# Editing a minibinder against an RHS repeat protein

A tyrosine on a loop sits amid the site studied here, on an RHS repeat protein from Clostridiaceae (possibly just one domain of it). All structures and outcomes below are computed, and none has been measured.

Target: MDRRVQYVYDAAGNALKRTLLGADGECLESSTRYDLKDRATHRTNPAGGVTRYLYDRNDRLRKEISPYGYEPESDDGAGVSYTYDSRGNRIRTTNALGEVVQELSYNLRNQPVIQKDTFVFL

Starting binder, 87 residues: SKGLSLEEKAELLIKIMAEYLKAKKEKDPKKRSEEVKKSGQEFMKVHREIFKLLPLESKRKLEKILPENYENAEDFEKDLREVIENN

The predicted pose of the binder on its target:
């Protein structure tokens, strides 16, 4: 019995549900919620964990909250944040603790030229 | 988990982790999916509660102590207890 993947869509063509049917009969289901701009706002993994996506006014990903930070009551939580330059390039990543962990700079063709990764030990 | 001490929450998380690992071994795929989802949701709730009670350095360590990073309960328990006992 071969592995199969099944999809369910809304009227706008957004994938609402993805189901993996394994050769052993395993069923792994994930789902996605969308806002009025057809942007993914919540993804629920097979373990029931929710990843929350928040966007800025320019439709760029501003914050991603893992299932371990997501608080259903506030629909928010501690997560990874991103900032962008005026041209839309991602220049900074800040972890769920508020620490800057990556910085990037770009040339005039929007190609990354410096990547600084900061790792926290202890 | 409301009203539990940090140590009591850690003991609860260890029990939930054992339930999660047992659920992953369930032979019936539909029952397996349901049990993994249930134990996973409880894990995330208690993990978040513990996270909020820890100082910054311990929070950094706890971020890496997630169900998908462990194949057995003993390694999980060891890492979690080290974080809890050294905060």
């Amino acid at each position: 019995m071969d592995r199969r993947v099944q999809y369910v869509y809304d009227a706008a063509g957004n994938a609402l549900k993805r189901t993996l049917l394994g050769a052993d009969g395993e069923c792994l289901e994930s789902s996605t919620r969308y806002d009025l701009k057809d942007r993914a706002t919540h993804r629920t993994n097979p373990a029931g964990g929710v990843t929350r996506y928040l966007y800025d006014r320019n439709d760029r990903l501003r914050k991603e909250i893992s299932p371990y930070g997501y608080e259903p009551e506030s629909d928010d939580g501690a997560g990874v944040s991103y900032t962008y330059d005026s041209r839309g390039n991602r220049i900074r990543t800040t972890n769920a603790l508020g620490e800057v962990v990556q910085e990037l700079s770009y040339n005039l063709r929007n190609q990354p030229v410096i990547q600084k990764d900061t790792f926290v030990f202890l | 988990s409301k009203g539990l001490s940090l140590e009591e929450k850690a003991e609860l998380l260890i029990k939930i982790m054992a339930e999660y690992l047992k659920a992953k071994k369930e032979k019936d795929p539909k029952k397996r999916s349901e049990e993994v989802k249930k134990s996973g949701q409880e894990f995330m709730k208690v993990h978040r509660e513990i996270f909020k009670l820890l100082p910054l350095e311990s929070k950094r360590k706890l971020e890496k102590i997630l169900p998908e990073n462990y194949e057995n309960a003993e390694d999980f328990e060891k890492d979690l207890r080290e974080v809890i006992e050294n905060n």

That tyrosine is the target's Y68, met by binder F43, M44, H47 and loop residues 66 to 68. Binder helix 2 also crosses target G25, A47 and G48, while helix 3 covers target L97. Each design edits the incumbent, the best design so far.

## K37E

Should K37E go into the affinity-maturation round?

Prediction: No; it seems to undermine binding severely. Binder K37, on helix 2, lies against target A47 and G48, but the variant cannot be placed reliably. The new negative charge may be repelled by the target's nearby E29.

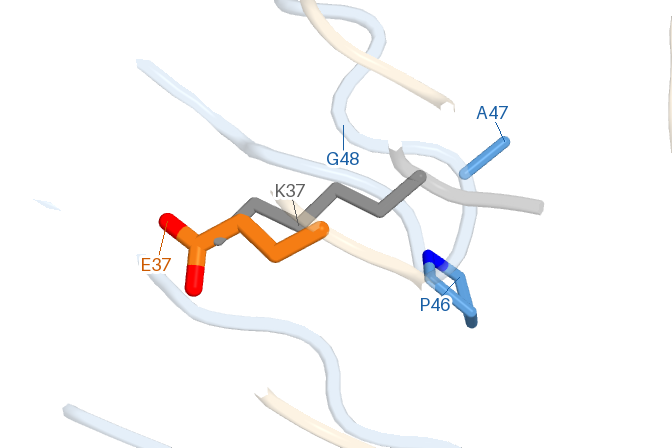
K37E beside target P46, A47 and G48, with the old side chain gray, the new one orange and target residues blue. Only one of the repeated predictions is pictured each time, with dashes for its possible hydrogen bonds; the text counts only contacts that most of the models share.

## S33V, V36L and F51V

Is this variant expected to bind less well than the incumbent?

Prediction: Yes, far less well. Along binder helix 2, S33 grazes target C27, V36 meets target A47 and F51 meets target L97. The edits enlarge the first two and shrink the third, leaving no dependable pose and no identifiable culprit.

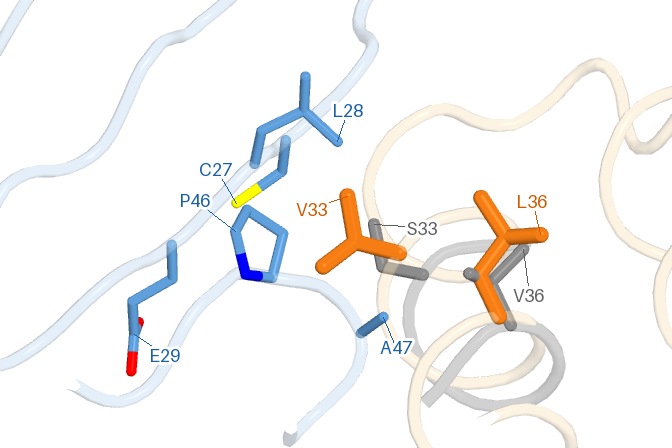
V36L and S33V, laid onto the earlier pose, near target C27, E29 and A47.

## P29H, R48F and E68V

Do these edits undermine what the incumbent does well?

Prediction: Yes, badly. Binder P29 rests on target G25 and E26, R48 hydrogen-bonds to the target's Y70 backbone, and E68 to target Y68. The variant's placement is uncertain, perhaps because phenylalanine and valine side chains cannot form those bonds.

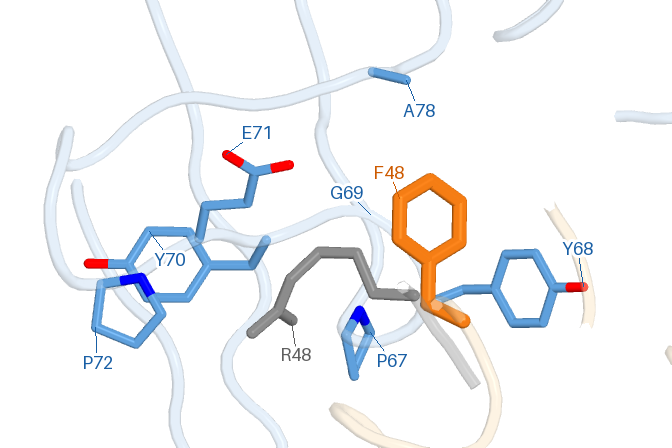
R48F near target P67, Y68, Y70 and E71.

## P67V

Should P67V go into affinity maturation?

Prediction: Yes; it seems to boost binding. In the binder's loop, proline leans on target Y68, whereas valine makes a backbone hydrogen bond to it. Removing the proline ring frees a backbone NH and loosens the loop, either of which could help. P67V joins the incumbent.

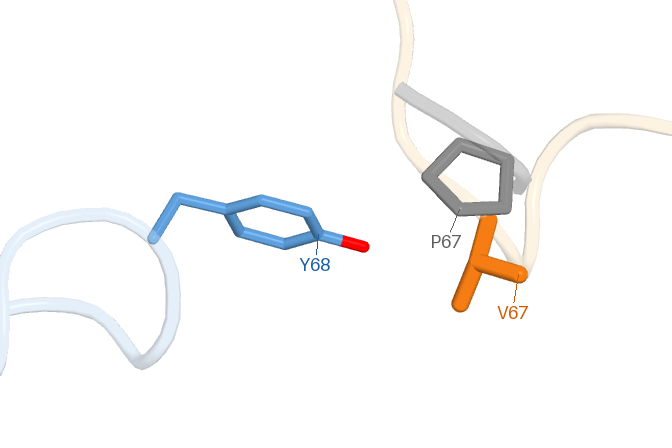
P67V beside target Y68.

## E63M

Is the E63M variant expected to bind less well?

Prediction: Yes, much less well. On binder helix 3, methionine keeps glutamate's contact with target L97 and adds target F121. However, binder V67 and E68 lose their hydrogen bonds to target Y68, which may outweigh the added hydrophobic contact.

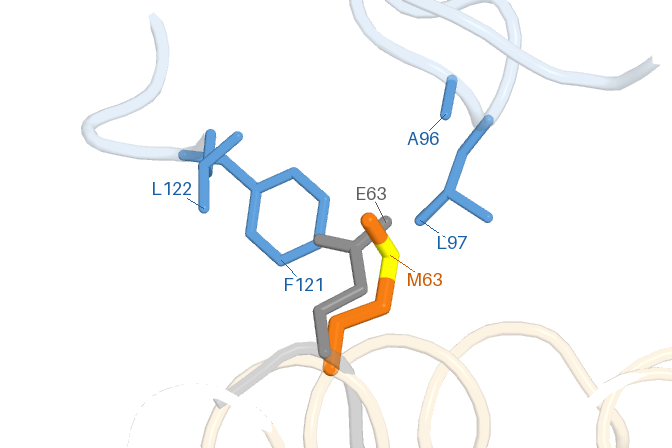
E63M near target L97, F121 and L122.

## F51I, K64F and L66K

Does this trio undermine the incumbent's strengths?

Prediction: No, it builds on them. Binder I51 reaches target L97 less well than phenylalanine, position 64 on helix 3 still has no lasting contact, and K66 lies against target Y68 as leucine did. Binder R48 gains a hydrogen bond to the target's P67 backbone and contact with Y68, possibly explaining the improvement. No single edit can be credited, and all three are kept.

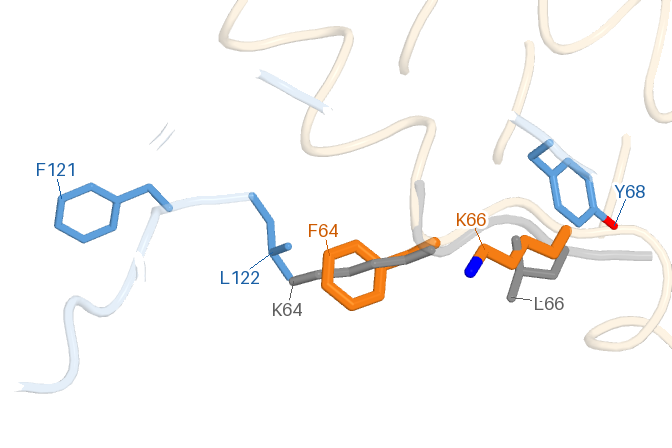
L66K and K64F near target Y68, F121 and L122.

## L56W, K61Y and K66I

Should these edits enter affinity maturation?

Prediction: No; they seem to weaken binding sharply. In the incumbent, L56 touches target L97, K61 skims target L122 and K66 meets target Y68. No trustworthy pose emerges; tryptophan might crowd L97, but the other edits could equally be responsible.

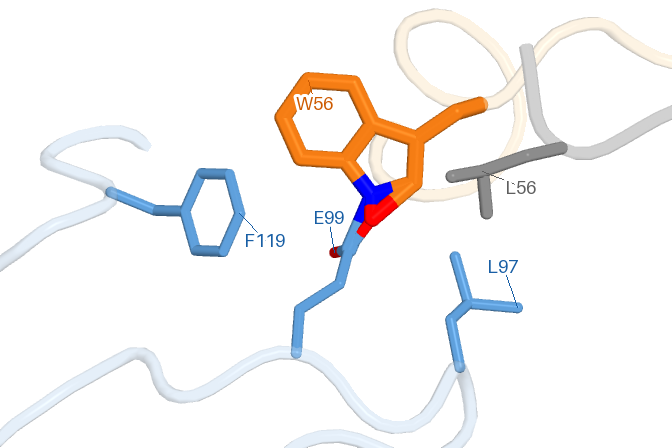
L56W near target L97, E99 and F119.

## F43I, K52N and K59L

Is this variant expected to bind less well?

Prediction: Yes, by a wide margin. The edits remove the binder's F43 ring from target Y68, the K52 charge paired with target E71, and the K59 chain beside target L97. The variant finds no reliable position, plausibly through losing aromatic contact and a salt bridge together.

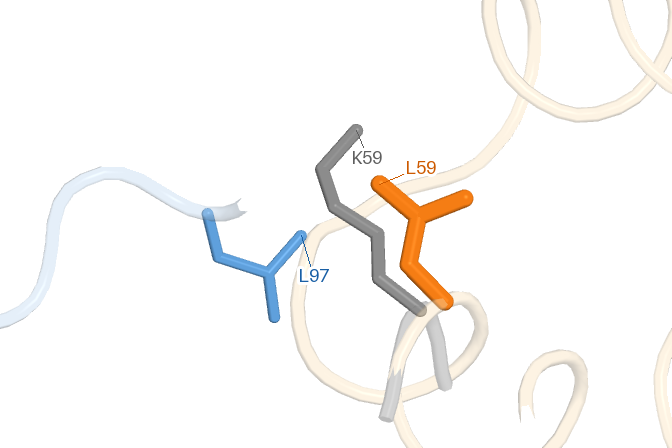
K59L beside target L97.

## H47F, R60Y and K61F

Do these edits undermine what the incumbent does well?

Prediction: Yes, severely. Binder H47 touches target Y68, R60 forms a salt bridge with target E99, and K61 brushes target L122. With aromatic replacements the pose is unresolved; lost charge pairing and added bulk are both possible causes.

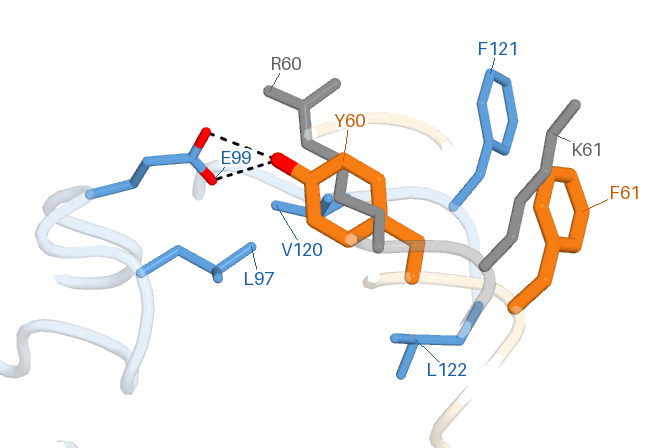
R60Y and K61F near target L97, E99, V120, F121 and L122.

## R32Y, I51F and E63M

Should this set go into affinity maturation?

Prediction: Yes; it seems to strengthen binding. On binder helix 2, Y32 trades arginine's hydrogen bond to the target's G25 backbone for broad contact across G25, E26 and C27. Restored F51 meets target L97 again, M63 spans target L97 and L122, and binder K27 reaches target D24.

All three edits join the incumbent, with shared credit. E63M fared poorly alone on an earlier incumbent, so its effect may depend on its surroundings.

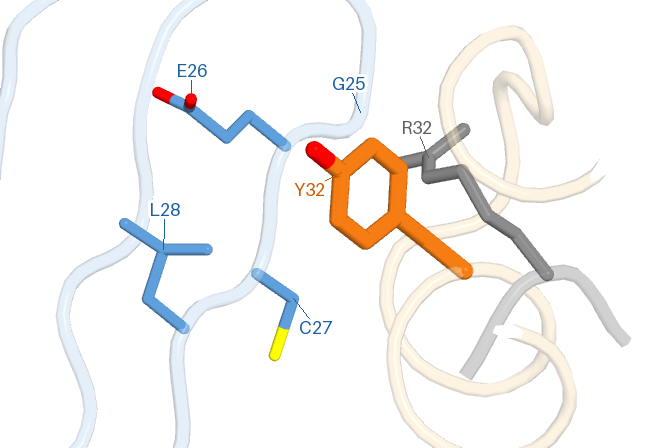
R32Y beside target G25, E26, C27 and L28.

## Y32R, V36I and M44L

Is this variant expected to bind less well?

Prediction: Yes, less well. Binder I36 meets target A47 more fully than valine, but R32 only grazes target E26, and L44 loses methionine's reach to target G49. Neighbouring binder contacts with target D24 and C27 also vanish, suggesting that this end of the interface loosens.

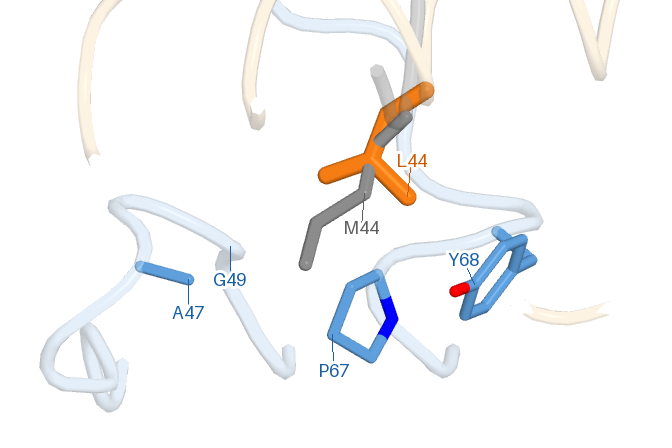
M44L near target A47, G49, P67 and Y68.

## D28L

Does D28L undermine the incumbent's strengths?

Prediction: Yes, it undermines them. Binder D28 just brushes target G25, and leucine makes no lasting contact. Binder P29 loses target C27, and Y32 loses target G25. Aspartate often caps a helix, so it may steady the start of helix 2.

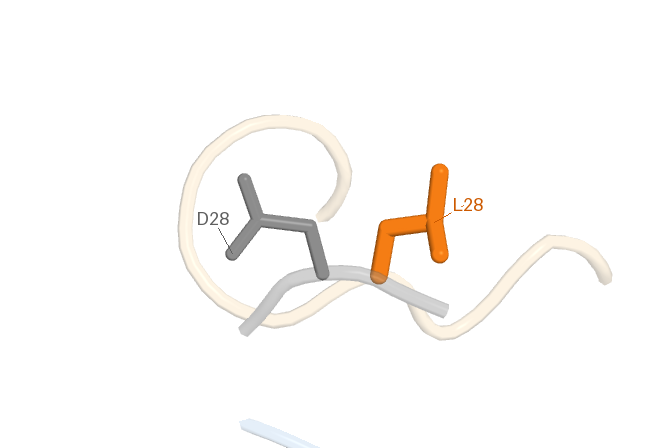
D28L, with no target residue close enough to draw.

## P29V, H47R and F51I

Should these edits enter affinity maturation?

Prediction: No; they seem to impair binding greatly. Binder V29 adds target E26 to proline's contacts, and R47 stays against target Y68. But I51 leaves target L97, while binder K27 loses target D24 and Y32 loses target G25 and E26. Since I51 featured in an earlier improvement, it cannot simply be blamed.

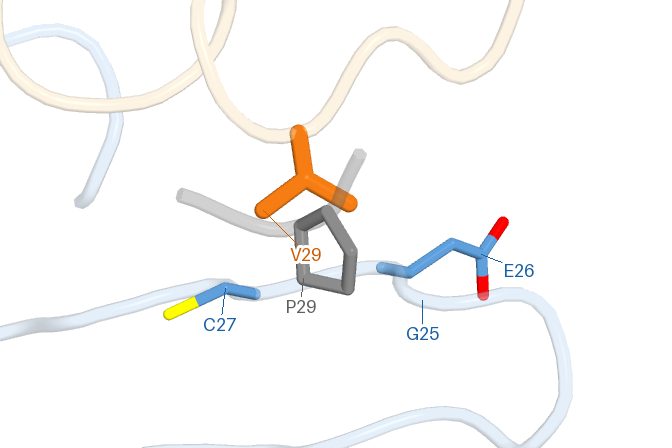
P29V near target G25, E26 and C27, with the old binder laid onto the new pose.

## V36I, L56F and V67K

Is this variant expected to bind less well?

Prediction: Yes, far less well. Binder I36 only skims target A47, F56 extends from target L97 to E99, and K67 retains the backbone bond to target Y68. These local contacts do not explain the drop, although others with target D24, G25 and C27 disappear.

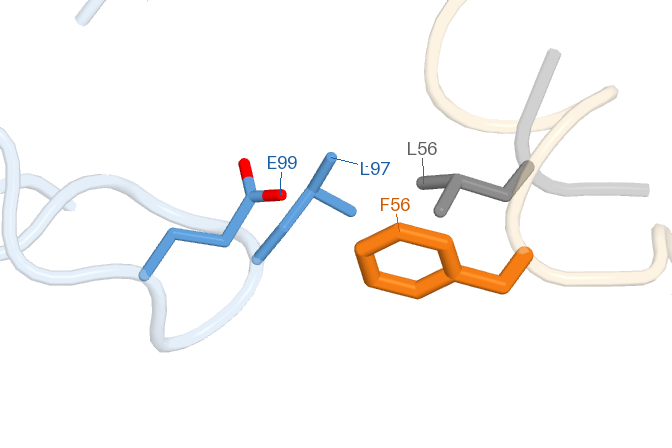
L56F beside target L97 and E99.

## H47I, M63V and K66F

Do these edits undermine what the incumbent does well?

Prediction: Yes, heavily. Binder H47 and K66 both touch target Y68, while M63 spans target L97 and L122. The variant cannot be positioned with confidence, perhaps because it reshapes the tyrosine's surroundings and shortens side chain 63 at once.

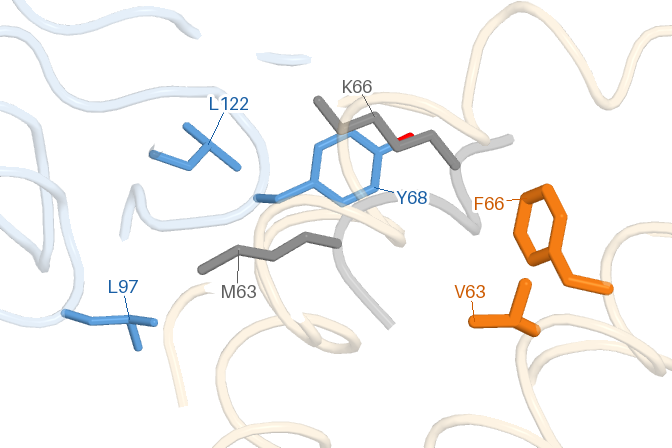
M63V and K66F, laid onto the earlier pose, near target Y68, L97 and L122.

## K37L

Should K37L go into affinity maturation?

Prediction: No; it seems to undermine binding. In this incumbent, K37 stretches along target P46, A47 and G48 and forms a salt bridge with target E29. Leucine loses the bridge and only grazes that loop. Together with K37E, this suggests a need for length and positive charge.

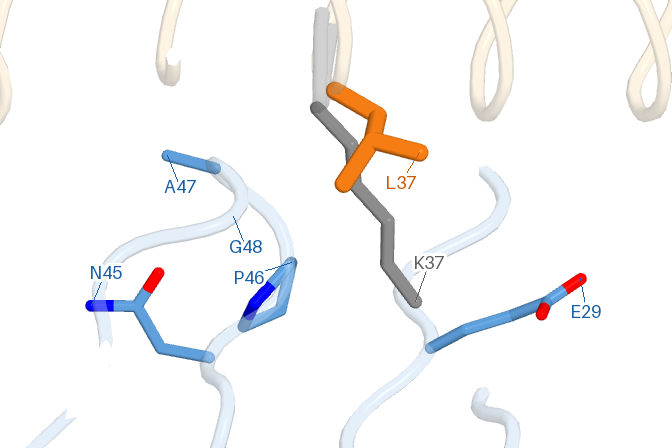
K37L near target E29, P46, A47 and G48.

## Y20M

Is the Y20M variant expected to bind less well?

Prediction: Yes, much less well. On binder helix 1, tyrosine and methionine alike make only glancing contact with target A47. Yet binder K27 loses target D24, and Y32 loses target G25 and E26. The ring may brace the binder's own fold.

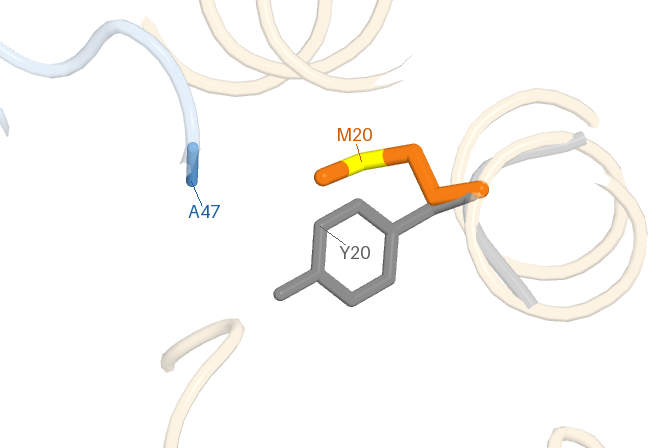
Y20M near target A47.

## Y32R, V36I and M44K

Does this trio undermine the incumbent's strengths?

Prediction: Yes, badly. Binder R32 forms a salt bridge with target E26 and I36 meets target A47, but tyrosine's broad contact goes, as does methionine's with target G49. The similar M44L set suffers less, hinting that charge suits position 44 poorly.

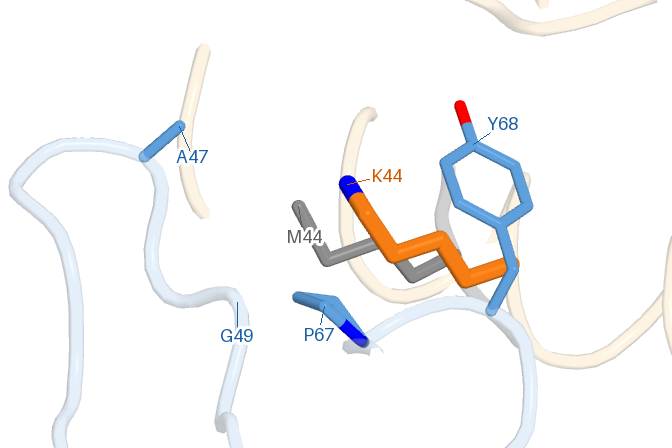
M44K near target A47, G49, P67 and Y68.

## K31D, Y32I and M63L

Should these edits enter affinity maturation?

Prediction: No; they seem to weaken binding. Binder position 31 has no lasting contact either way. I32 merely brushes target C27, while L63 skims target L97 and loses L122. Both branched side chains probably lack their predecessors' reach.

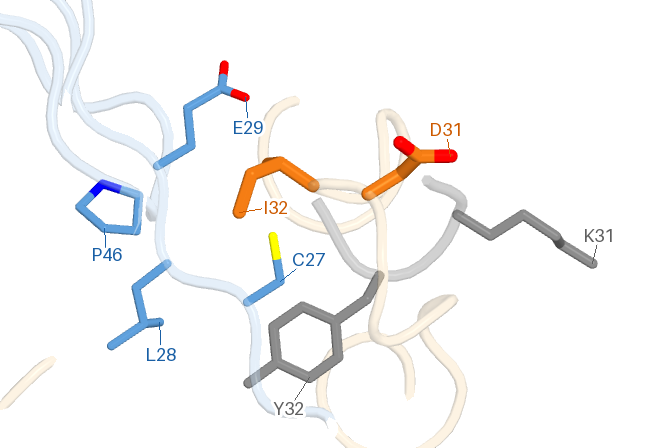
Y32I and K31D near target C27, L28, E29 and P46, with the old binder laid onto the new pose.

## The final design

The best design comes from the R32Y, I51F and E63M set. It differs from the start by R32Y, E63M, K64F, L66K and P67V, is predicted to bind far better, and has a confidently modelled interface.

Final binder: SKGLSLEEKAELLIKIMAEYLKAKKEKDPKKYSEEVKKSGQEFMKVHREIFKLLPLESKRKLMFIKVENYENAEDFEKDLREVIENN

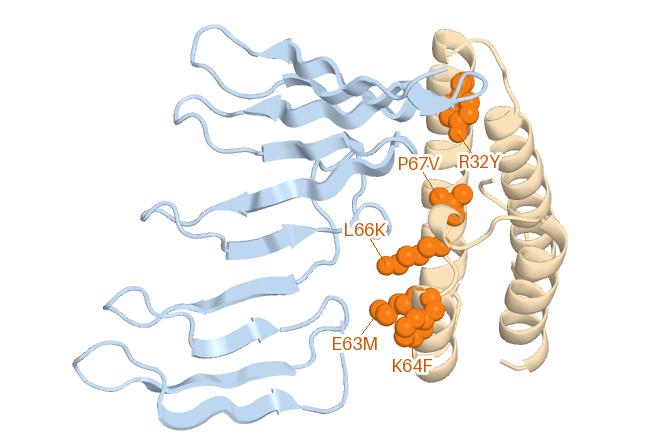
The final complex, with the target pale blue, the binder pale orange and side chains that differ from the start as orange spheres.

## What this target wants

The predictions favor enclosing target Y68 with binder F43, M44, H47 and K66, backed by hydrogen bonds from E68 and the V67 backbone. Valine is preferred to proline at 67, and binder R48 bonds to the neighbouring target backbone.

On either side, they favor a broad ring at binder position 32 over target G25 to C27, and hydrophobic F51, L56 and M63 around target L97. Long, positive binder side chains complement the target's acids: K27 with D24, K37 with E29, K52 with E71 and R60 with E99. Many of these preferences rest on contacts and grouped edits, so they remain tentative.

Single edits argue against glutamate or leucine at binder position 37, and against D28L and Y20M, although D28 and Y20 hardly reach the target. The predictions also discourage adding local hydrophobic contact at the cost of the hydrogen bonds to target Y68 or the contacts along target D24 to C27.